# A nanobody against a Pseudomonas CdiI immunity protein

A helical glutamate sits at the center of this site, hydrogen-bonded to the backbone of a nanobody loop. It belongs to the target, a CdiI immunity protein domain-containing protein from Pseudomonas. All structures here are modeled, so every effect on binding is a prediction, not a measurement.

Target sequence: MKTDQYANLSRLLGCYFHQDWTEEFSDSNHVFEEIVKCEPLSCLRDSVKEIEHLLSQPMTETDYSEIMTTTLGCYFEPSSEHTHYSDWLSKMAIYFTSQQ

Starting nanobody: QVQLQESGGGLVQPGSSLRLSCAASGFDFDDYSMHWVRQAPGKGPEWVSIILAWGIITEYATSVKGRFSISRDNPSKTLYLQMNSLRPEDSAVYYCARVVYRDHPGNWYEGPDYRGQGTQVTVSS

Structure prediction before any mutation:
């Protein structure tokens, strides 16, 4: 998986869902709120496009786990919120788009 | 100038299906996520469904999940809502709306290009 086509998503996941992210945030929704507050609109829009592209690929949850953790540097663990990476990524994209 | 035109509503019996269409013009449809919202008499607007720009990611209000299906055809600039197993409580004017990203907290905007004229759906025995 090439990291440059997911550059915005990789930066967000690495910066906000870093190794110690649970020390700063109680759950992923609080992280999404911080991203929307702190990031430019263009970054949110481009990240949504990157998420849709990633989800358009024929991948299993095992494939997502490898890409998210090793390639994109994300420390979020879906089991902690009773979800899967694909569903979680969809929720992120909807959150960035809808703005609650 | 943004224009949205809803069609496909009607008077139907409970359990029936309808397919709503929304013709879009005046903007780059392929770049925007789209909503369906509905409004029953004497009530505020109720969000129904969203579809993101590529049509890969969708979501539904719990009241319609499993019965309604949102889709889009970007070449024809058209948004759809397939409504199955219709119930009397689905009766409303249905509107399509373009999703507009807000600038930051406090700069929220849902402006006048939010919707077209709407299309009436009435589910009655």
């Amino acid at each position: 998986m090439k990291t440059d086509q997911y550059a915005n998503l990789s930066r967000l996941l690495g910066c906000y869902f870093h190794q110690d992210w649970t020390e700063e945030f109680s759950d992923s929704n609080h992280v999404f709120e911080e991203i929307v507050k702190c990031e430019p609109l263009s970054c949110l829009r481009d990240s949504v496009k990157e998420i849709e592209h990633l989800l358009s690929q024929p991948m299993t949850e095992t494939d997502y786990s490898e890409i998210m953790t090793t390639t994109l540097g994300c420390y979020f663990e879906p089991s902690s919120e009773h979800t899967h990476y694909s569903d979680w990524l969809s929720k992120m994209a909807i959150y960035f788009t809808s703005q609650q | 100038q943004v224009q949205l035109q809803e069609s496909g509503g009607g008077l139907v019996q409970p359990g029936s299906s309808l397919r709503l269409s929304c013709a879009a013009s005046g903007f780059d449809f392929d770049d925007y996520s789209m909503h369906w919202v509905r409004q029953a008499p004497g009530k505020g607007p109720e969000w129904v469904s969203i579809i993101l720009a590529w049509g890969i990611i969708t979501e539904y209000a719990t009241s319609v999940k499993g019965r309604f299906s949102i889709s889009r055809d970007n070449p024809s600039k058209t948004l759809y809502l397939q409504m199955n197993s219709l119930r009397p409580e689905d009766s409303a004017v249905y509107y399509c709306a373009r999703v507009v990203y807000r600038d930051h907290p406090g700069n929220w905007y849902e402006g006048p290009d939010y919707r077209g004229q709407g299309t009436q759906v009435t589910v009655s025995s």

Numbering runs sequentially along each chain, not by an antibody scheme. The binder's CDR2 loop surrounds that glutamate, target Glu52, while CDR3 reaches target Leu41, Arg45 and Thr97. Each design is made from, and compared with, the best so far, called the parent sequence.

## CDR3 and the flanks of CDR2

What happens when binder Glu59 changes to Tyr and Tyr101 to Gln?

The design is inferior by the score. Position 59 keeps its contact with target Ile94. Tyr101 lies against target Leu41, Arg45, Phe96 and Thr97, whereas Gln hydrogen-bonds to target Arg45 and Gln100 and gives up the rest. Binder Val99 also leaves target Thr97. The new polar bonds may not repay the lost ring packing.

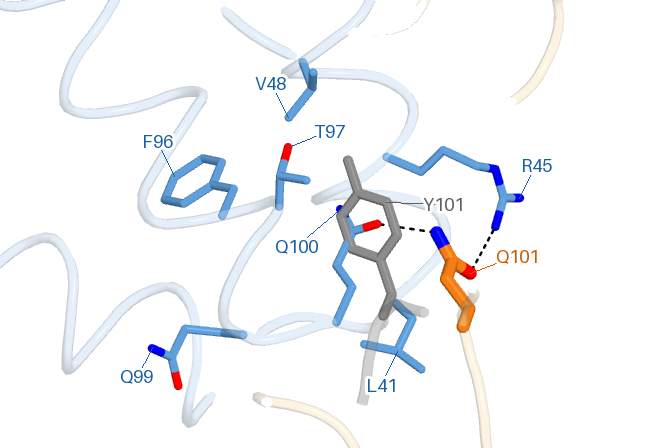
Binder Tyr101 (gray) to Gln (orange), with target residues including Leu41, Arg45, Thr97 and Gln100 in blue. The close-ups each come from a single predicted structure, whose polar contacts are dashed; the discussion ignores those that don't recur across predictions.

How does the binder fare with Leu52 to Tyr and Thr58 to Trp?

It is far inferior by the score, and cannot be placed reliably on the target. In the parent sequence, Leu52 nestles among target Val48, Glu52, Ala93 and Thr97, while Thr58 only grazes target Ile94. Tyrosine may be too long or polar for the leucine's place, though the tryptophan could also contribute.

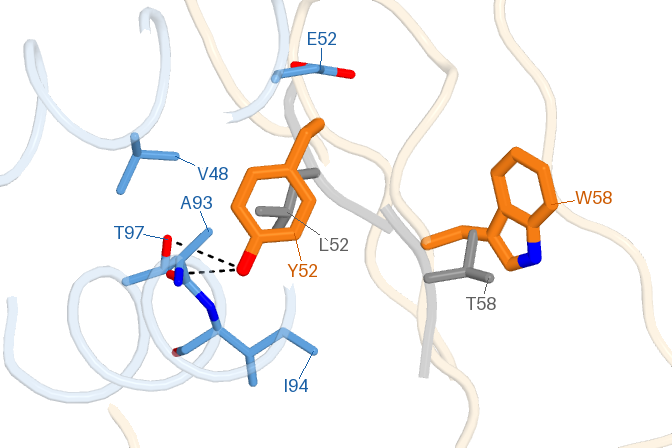
Binder Leu52 to Tyr and Thr58 to Trp, with target Val48, Glu52, Ala93, Ile94 and Thr97.

What about Arg102 to Lys and His104 to Phe in the binder's CDR3?

By the score, this is about level with the parent sequence, which stays. Arg102's contact with target Gln99 gives way to a backbone hydrogen bond between Lys and target Gln100. Neither residue at 104 engages the target steadily. Binder Tyr101 gains target Gln100, but CDR3 loses packing against target Phe96 and Thr97, so the effects may cancel.

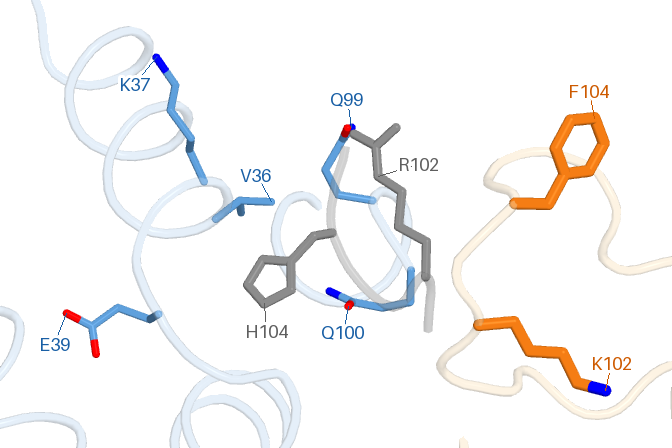
Binder Arg102 to Lys and His104 to Phe, with target Val36, Lys37, Glu39, Gln99 and Gln100.

## CDR2 around target Glu52

What follows from binder His35 to Thr, Ala53 to Lys and Pro105 to Met?

The result is inferior by the score. None of these positions makes much contact before or after, yet CDR2 shifts. Binder Trp54 leaves target His53 for Val48 and Lys49, and a backbone bond to target Glu52 passes from binder Gly55 to Ile57. Binder Val99 loses target Thr97, too. The cost appears indirect.

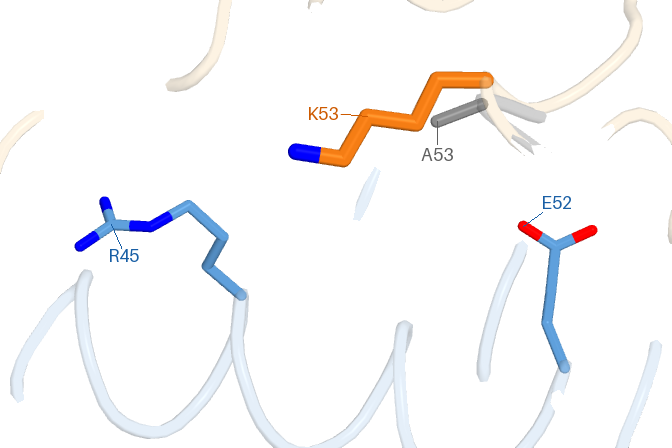
Binder Ala53 to Lys, with target Arg45 and Glu52.

Suppose the binder takes Ala53 to Phe, Gly55 to Asn and Ile57 to Arg?

That design is far inferior by the score, with no dependable model of the complex. In the parent sequence, Ala53 skims target Glu52, Gly55 bonds to it through the backbone, and Ile57 rests against target Glu52, Leu55, Ser90 and Ile94. Larger residues may distort the turn, and arginine may suit that partly nonpolar patch poorly.

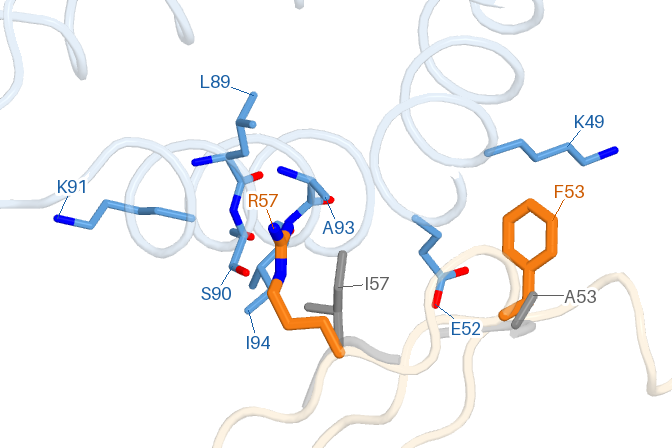
Binder Ile57 to Arg and Ala53 to Phe, laid onto the earlier design's pose, with target residues including Lys49, Glu52, Ser90 and Ile94.

Where do His35 to Ser, Leu52 to Phe and Ile56 to His leave the binder?

They leave it inferior by the score. Phe52 gains target Ile94 but loses Glu52. His56 keeps the backbone bond to target Glu52, yet its packing shrinks from target Glu52, Leu55 and Ser56 to Ser56 alone. Position 35 remains out of steady contact. Thinner packing around the glutamate, plus lost CDR3 contacts with target Phe96 and Thr97, could explain the drop.

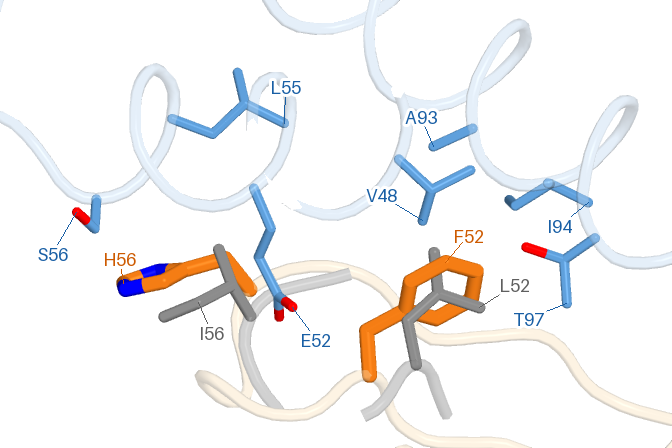
Binder Leu52 to Phe and Ile56 to His, with target residues including Val48, Glu52, Leu55, Ser56 and Ile94.

What is the effect of binder Ile57 to Val with Trp108 to Asp?

This design is superior by the score and becomes the parent sequence. Val57, one carbon smaller, releases target Leu55, keeps Glu52, Ser90 and Ile94, and adds a backbone bond to Glu52. Asp108 drops the tryptophan's faint contact with target Ser98 and Gln99. Meanwhile binder Asp103 reaches target Leu41, and binder Tyr101 loses packing against target Phe96 and Thr97. Valine may let CDR2 settle closer, but either change could be responsible.

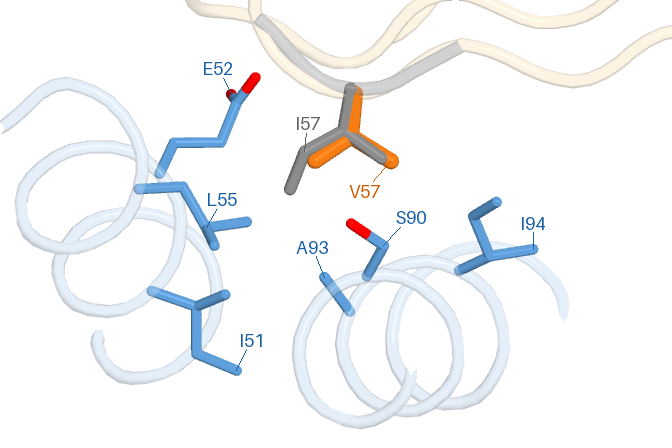
Binder Ile57 to Val, with target residues including Glu52, Leu55, Ser90 and Ile94.

How do binder Ala53 to Val and Glu59 to Leu compare?

By the score, the pair is far inferior. Val53 turns a glancing contact with target Glu52 into a backbone hydrogen bond, and position 59 still meets target Ile94. Binder Asp31 even gains a salt bridge to target Lys49, and binder Tyr101 regains packing with target Thr97. These contacts do not explain the result.

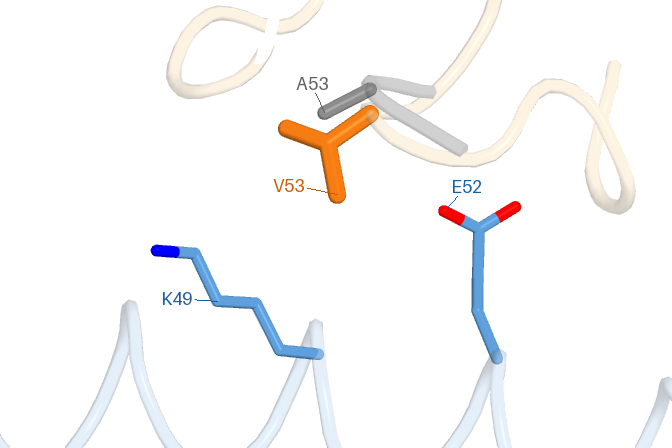
Binder Ala53 to Val, with target Lys49 and Glu52.

What if binder Ser33 goes to Asn, Gly55 to Lys and Val57 to Leu?

The design is far inferior by the score, and its position on the target is uncertain. In the parent sequence, Ser33 hardly reaches target Thr97, but Gly55 and Val57 both offer their backbones to target Glu52. Glycine allows turn shapes that strain other residues, so its loss is one plausible cause.

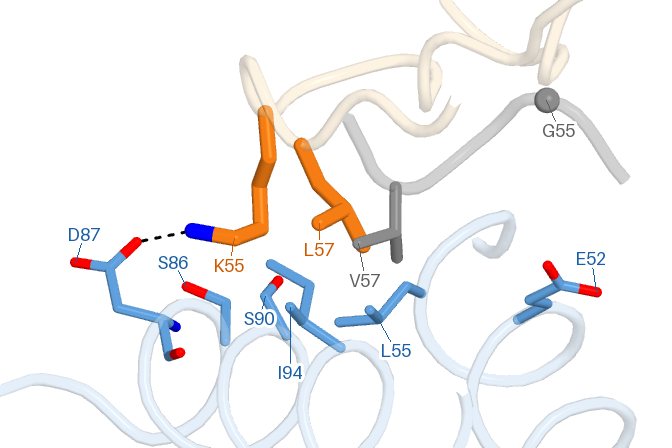
Binder Val57 to Leu and Gly55 to Lys, with target residues including Glu52, Leu55, Ser90 and Ile94.

And binder Gly55 to Gln together with Glu59 to Leu?

This too is far inferior by the score, and no trustworthy complex emerges. The replaced residues contact target Glu52 and Ile94, respectively. The turn may need its glycine, but Leu59 has also appeared in a far inferior design that keeps Gly55, so both changes are suspect.

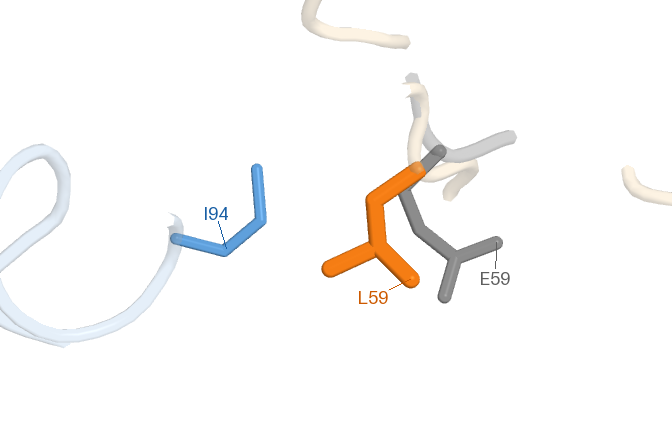
Binder Glu59 to Leu, with target Ile94.

What comes of binder Ile56 to Gly and Pro112 to Leu?

The outcome is far inferior by the score, with the binding arrangement unresolved. Glycine removes a side chain that covers target Glu52, Leu55 and Ser56. Pro112 has no lasting target contact in the parent sequence, but its rigid ring may shape CDR3. Either loop could be the source of the loss.

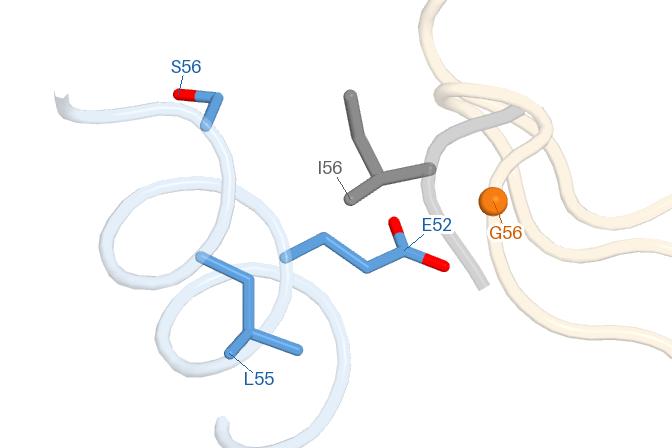
Binder Ile56 to Gly, with target Glu52, Leu55 and Ser56.

## The rim and the surface around target Thr97

How does the binder respond to Asp31 to Trp and Asp103 to Leu?

It comes out far inferior by the score. Position 31, in CDR1, only brushes target Lys49 with either residue. Leu103 loses the aspartate's contact with target Leu41, and binder Val99 parts from target Thr97. Two charges are thus traded for hydrophobic groups that find no firm partner on the target, which may be the cost.

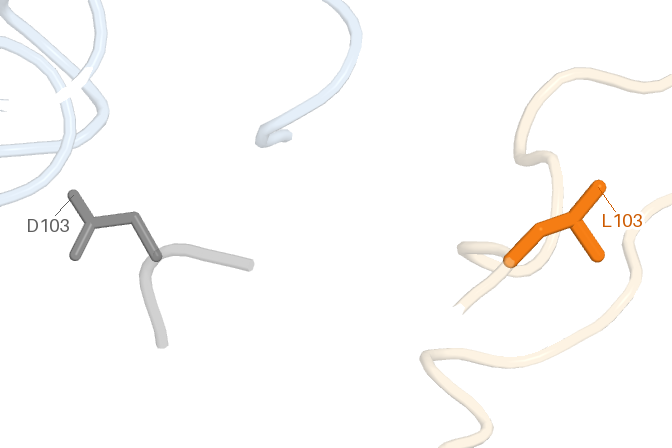
Binder Asp103 to Leu, with the old binder laid onto the new pose and no target residue close enough to draw.

What do binder Ile50 to Asp and Tyr101 to Gln do?

They make the design far inferior by the score. Asp50 loses a marginal contact with target Thr97. Gln101 again hydrogen-bonds to target Arg45 and Gln100 in place of ring packing against Leu41 and Arg45. Binder Val99 and Asp103 lose their contacts as well. Both Gln101 designs suggest that the ring matters, though neither isolates it.

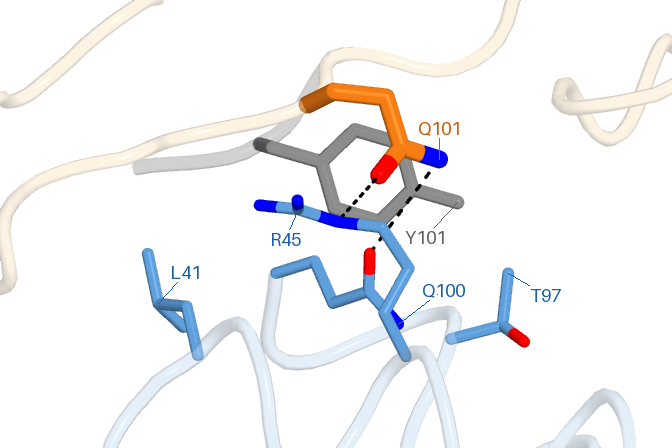
Binder Tyr101 to Gln, with target Leu41, Arg45, Thr97 and Gln100.

Where does a binder with His35 to Asn and Trp54 to Leu stand?

Superior by the score, it becomes the parent sequence. Leu54 preserves the tryptophan's backbone bond to target Glu52 and its packing with Glu52 and His53, so the large ring seems dispensable. Position 35 still lacks a steady target contact, but binder Ile50 and Tyr101 now press against target Thr97, the tyrosine adding a hydrogen bond. Either change might help the loops seat there.

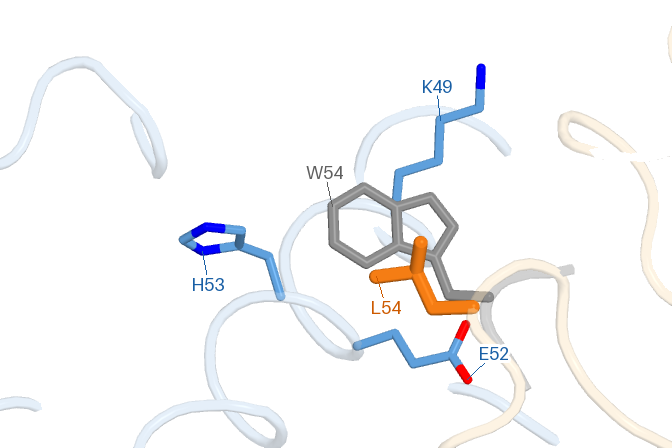
Binder Trp54 to Leu, with target Lys49, Glu52 and His53.

What happens with binder Leu52 to Asn and Val99 to His?

The design is far inferior by the score and finds no convincing placement. In the parent sequence, Leu52 covers target Ala93, Ile94 and Thr97, and Val99 meets the same threonine. Polar replacements probably match this largely nonpolar helix face badly.

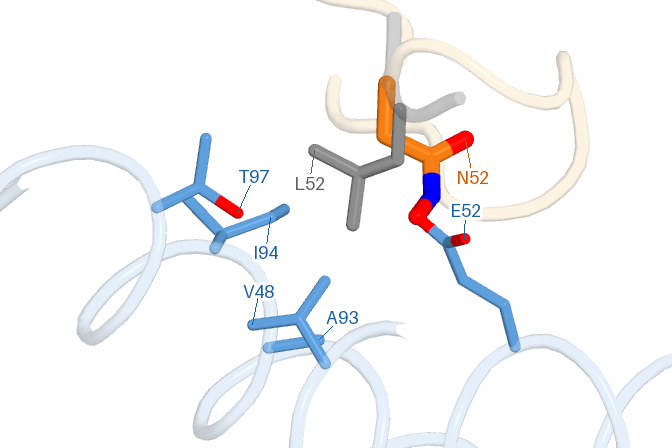
Binder Leu52 to Asn, with target Val48, Glu52, Ala93, Ile94 and Thr97.

## From target Leu55 to the C-terminal tail

How do binder Ile56 to Arg, His104 to Ser and Glu110 to Ile fare together?

By the score they are far superior, and all three enter the parent sequence. Arg56 keeps the isoleucine's contacts and adds a hydrogen bond to the backbone of target Leu55. Where Glu110 has no steady partner, Ile110 lies against target Leu41, Thr97, Ser98 and Gln99, pairing backbones with Gln99. Position 104 stays unengaged, and binder Leu52 trades target Ala93 and Thr97 for Val48. The new nonpolar contact at 110 and arginine's reach are both plausible contributors.

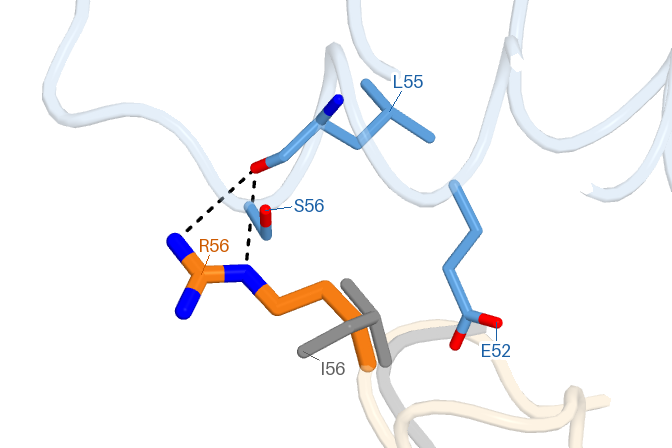
Binder Ile56 to Arg, with target Glu52, Leu55 and Ser56.

What results from binder Val57 to Asn and Val99 to Tyr?

This design is far inferior by the score. Asn57 hydrogen-bonds to target Ser90 but gives up valine's packing with target Ser90 and Ile94 and its backbone bond to Glu52. Binder Arg56 also lets go of that glutamate. Tyr99 stays against target Thr97 and adds bonds to the backbone of target Thr97 and Gln99, apparently too little to offset the disruption in CDR2.

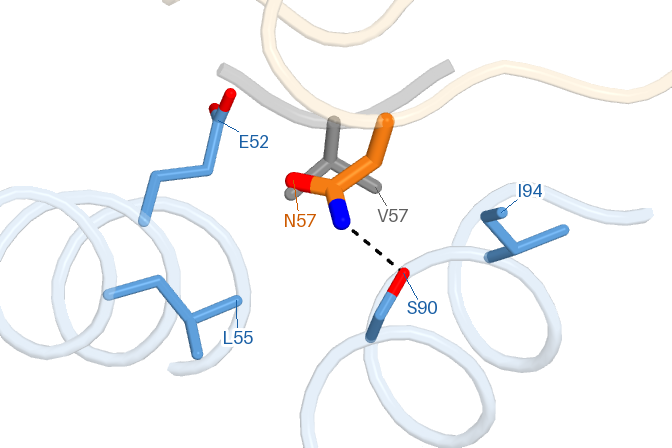
Binder Val57 to Asn, with target Glu52, Leu55, Ser90 and Ile94.

What about binder Arg56 to Gly with Asp108 to Tyr?

It is roughly equal by the score, so the parent sequence stays. Gly56 loses nearly all of arginine's contacts, and binder Val57 loses its bond to target Glu52. Tyr108 keeps aspartate's contact with target Leu41 and adds packing and a backbone bond to target Gln99. A gain in CDR3 may balance a loss in CDR2.

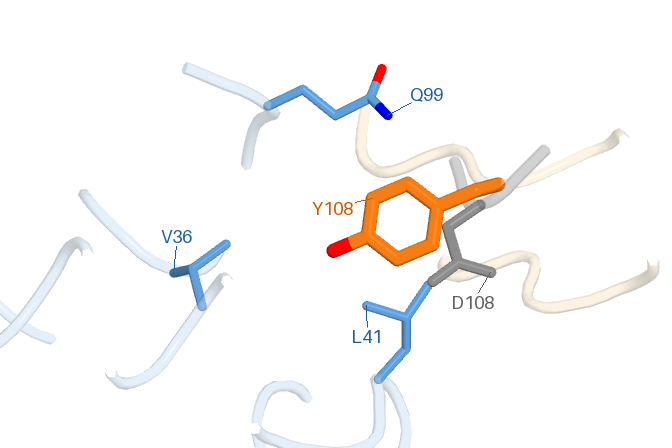
Binder Asp108 to Tyr, with target Val36, Leu41 and Gln99.

## The whole interface

The best design, far superior to the start by the score, carries His35 to Asn, Trp54 to Leu, Ile56 to Arg, Ile57 to Val, His104 to Ser, Trp108 to Asp and Glu110 to Ile. Its interface is predicted with confidence.

Its sequence: QVQLQESGGGLVQPGSSLRLSCAASGFDFDDYSMNWVRQAPGKGPEWVSIILALGRVTEYATSVKGRFSISRDNPSKTLYLQMNSLRPEDSAVYYCARVVYRDSPGNDYIGPDYRGQGTQVTVSS

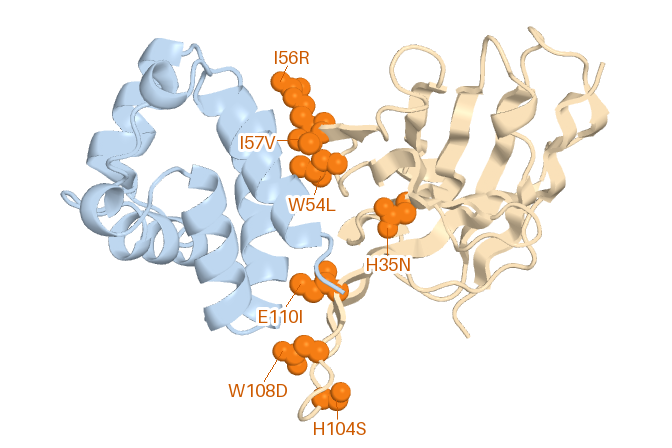
The whole final complex, with the target pale blue, the binder pale orange and side chains that differ from the start as orange spheres.

What does this target want from a binder?

The predictions favor a CDR2 turn whose backbone, from positions 53 to 57, hydrogen-bonds to target Glu52, with small residues at binder Ala53 and Gly55. Aliphatic side chains at binder Leu52 and Val57 suit the surface around target Ile94. Leucine suffices at binder position 54, and arginine fits at 56, although one design holds level without it.

In the binder's CDR3, they favor a compact Val99 against target Thr97, an aromatic Tyr101 against target Leu41 and Arg45, and a hydrophobic Ile110 between target Leu41 and the tail.

They disfavor binders with aromatic or polar residues at 52, larger residues at 53 or 55, polar residues at 57, Leu or Tyr at 59, or Gln at 101. Extra hydrogen bonds do not reliably make up for lost packing. Because every design combines changes, each preference remains an inference.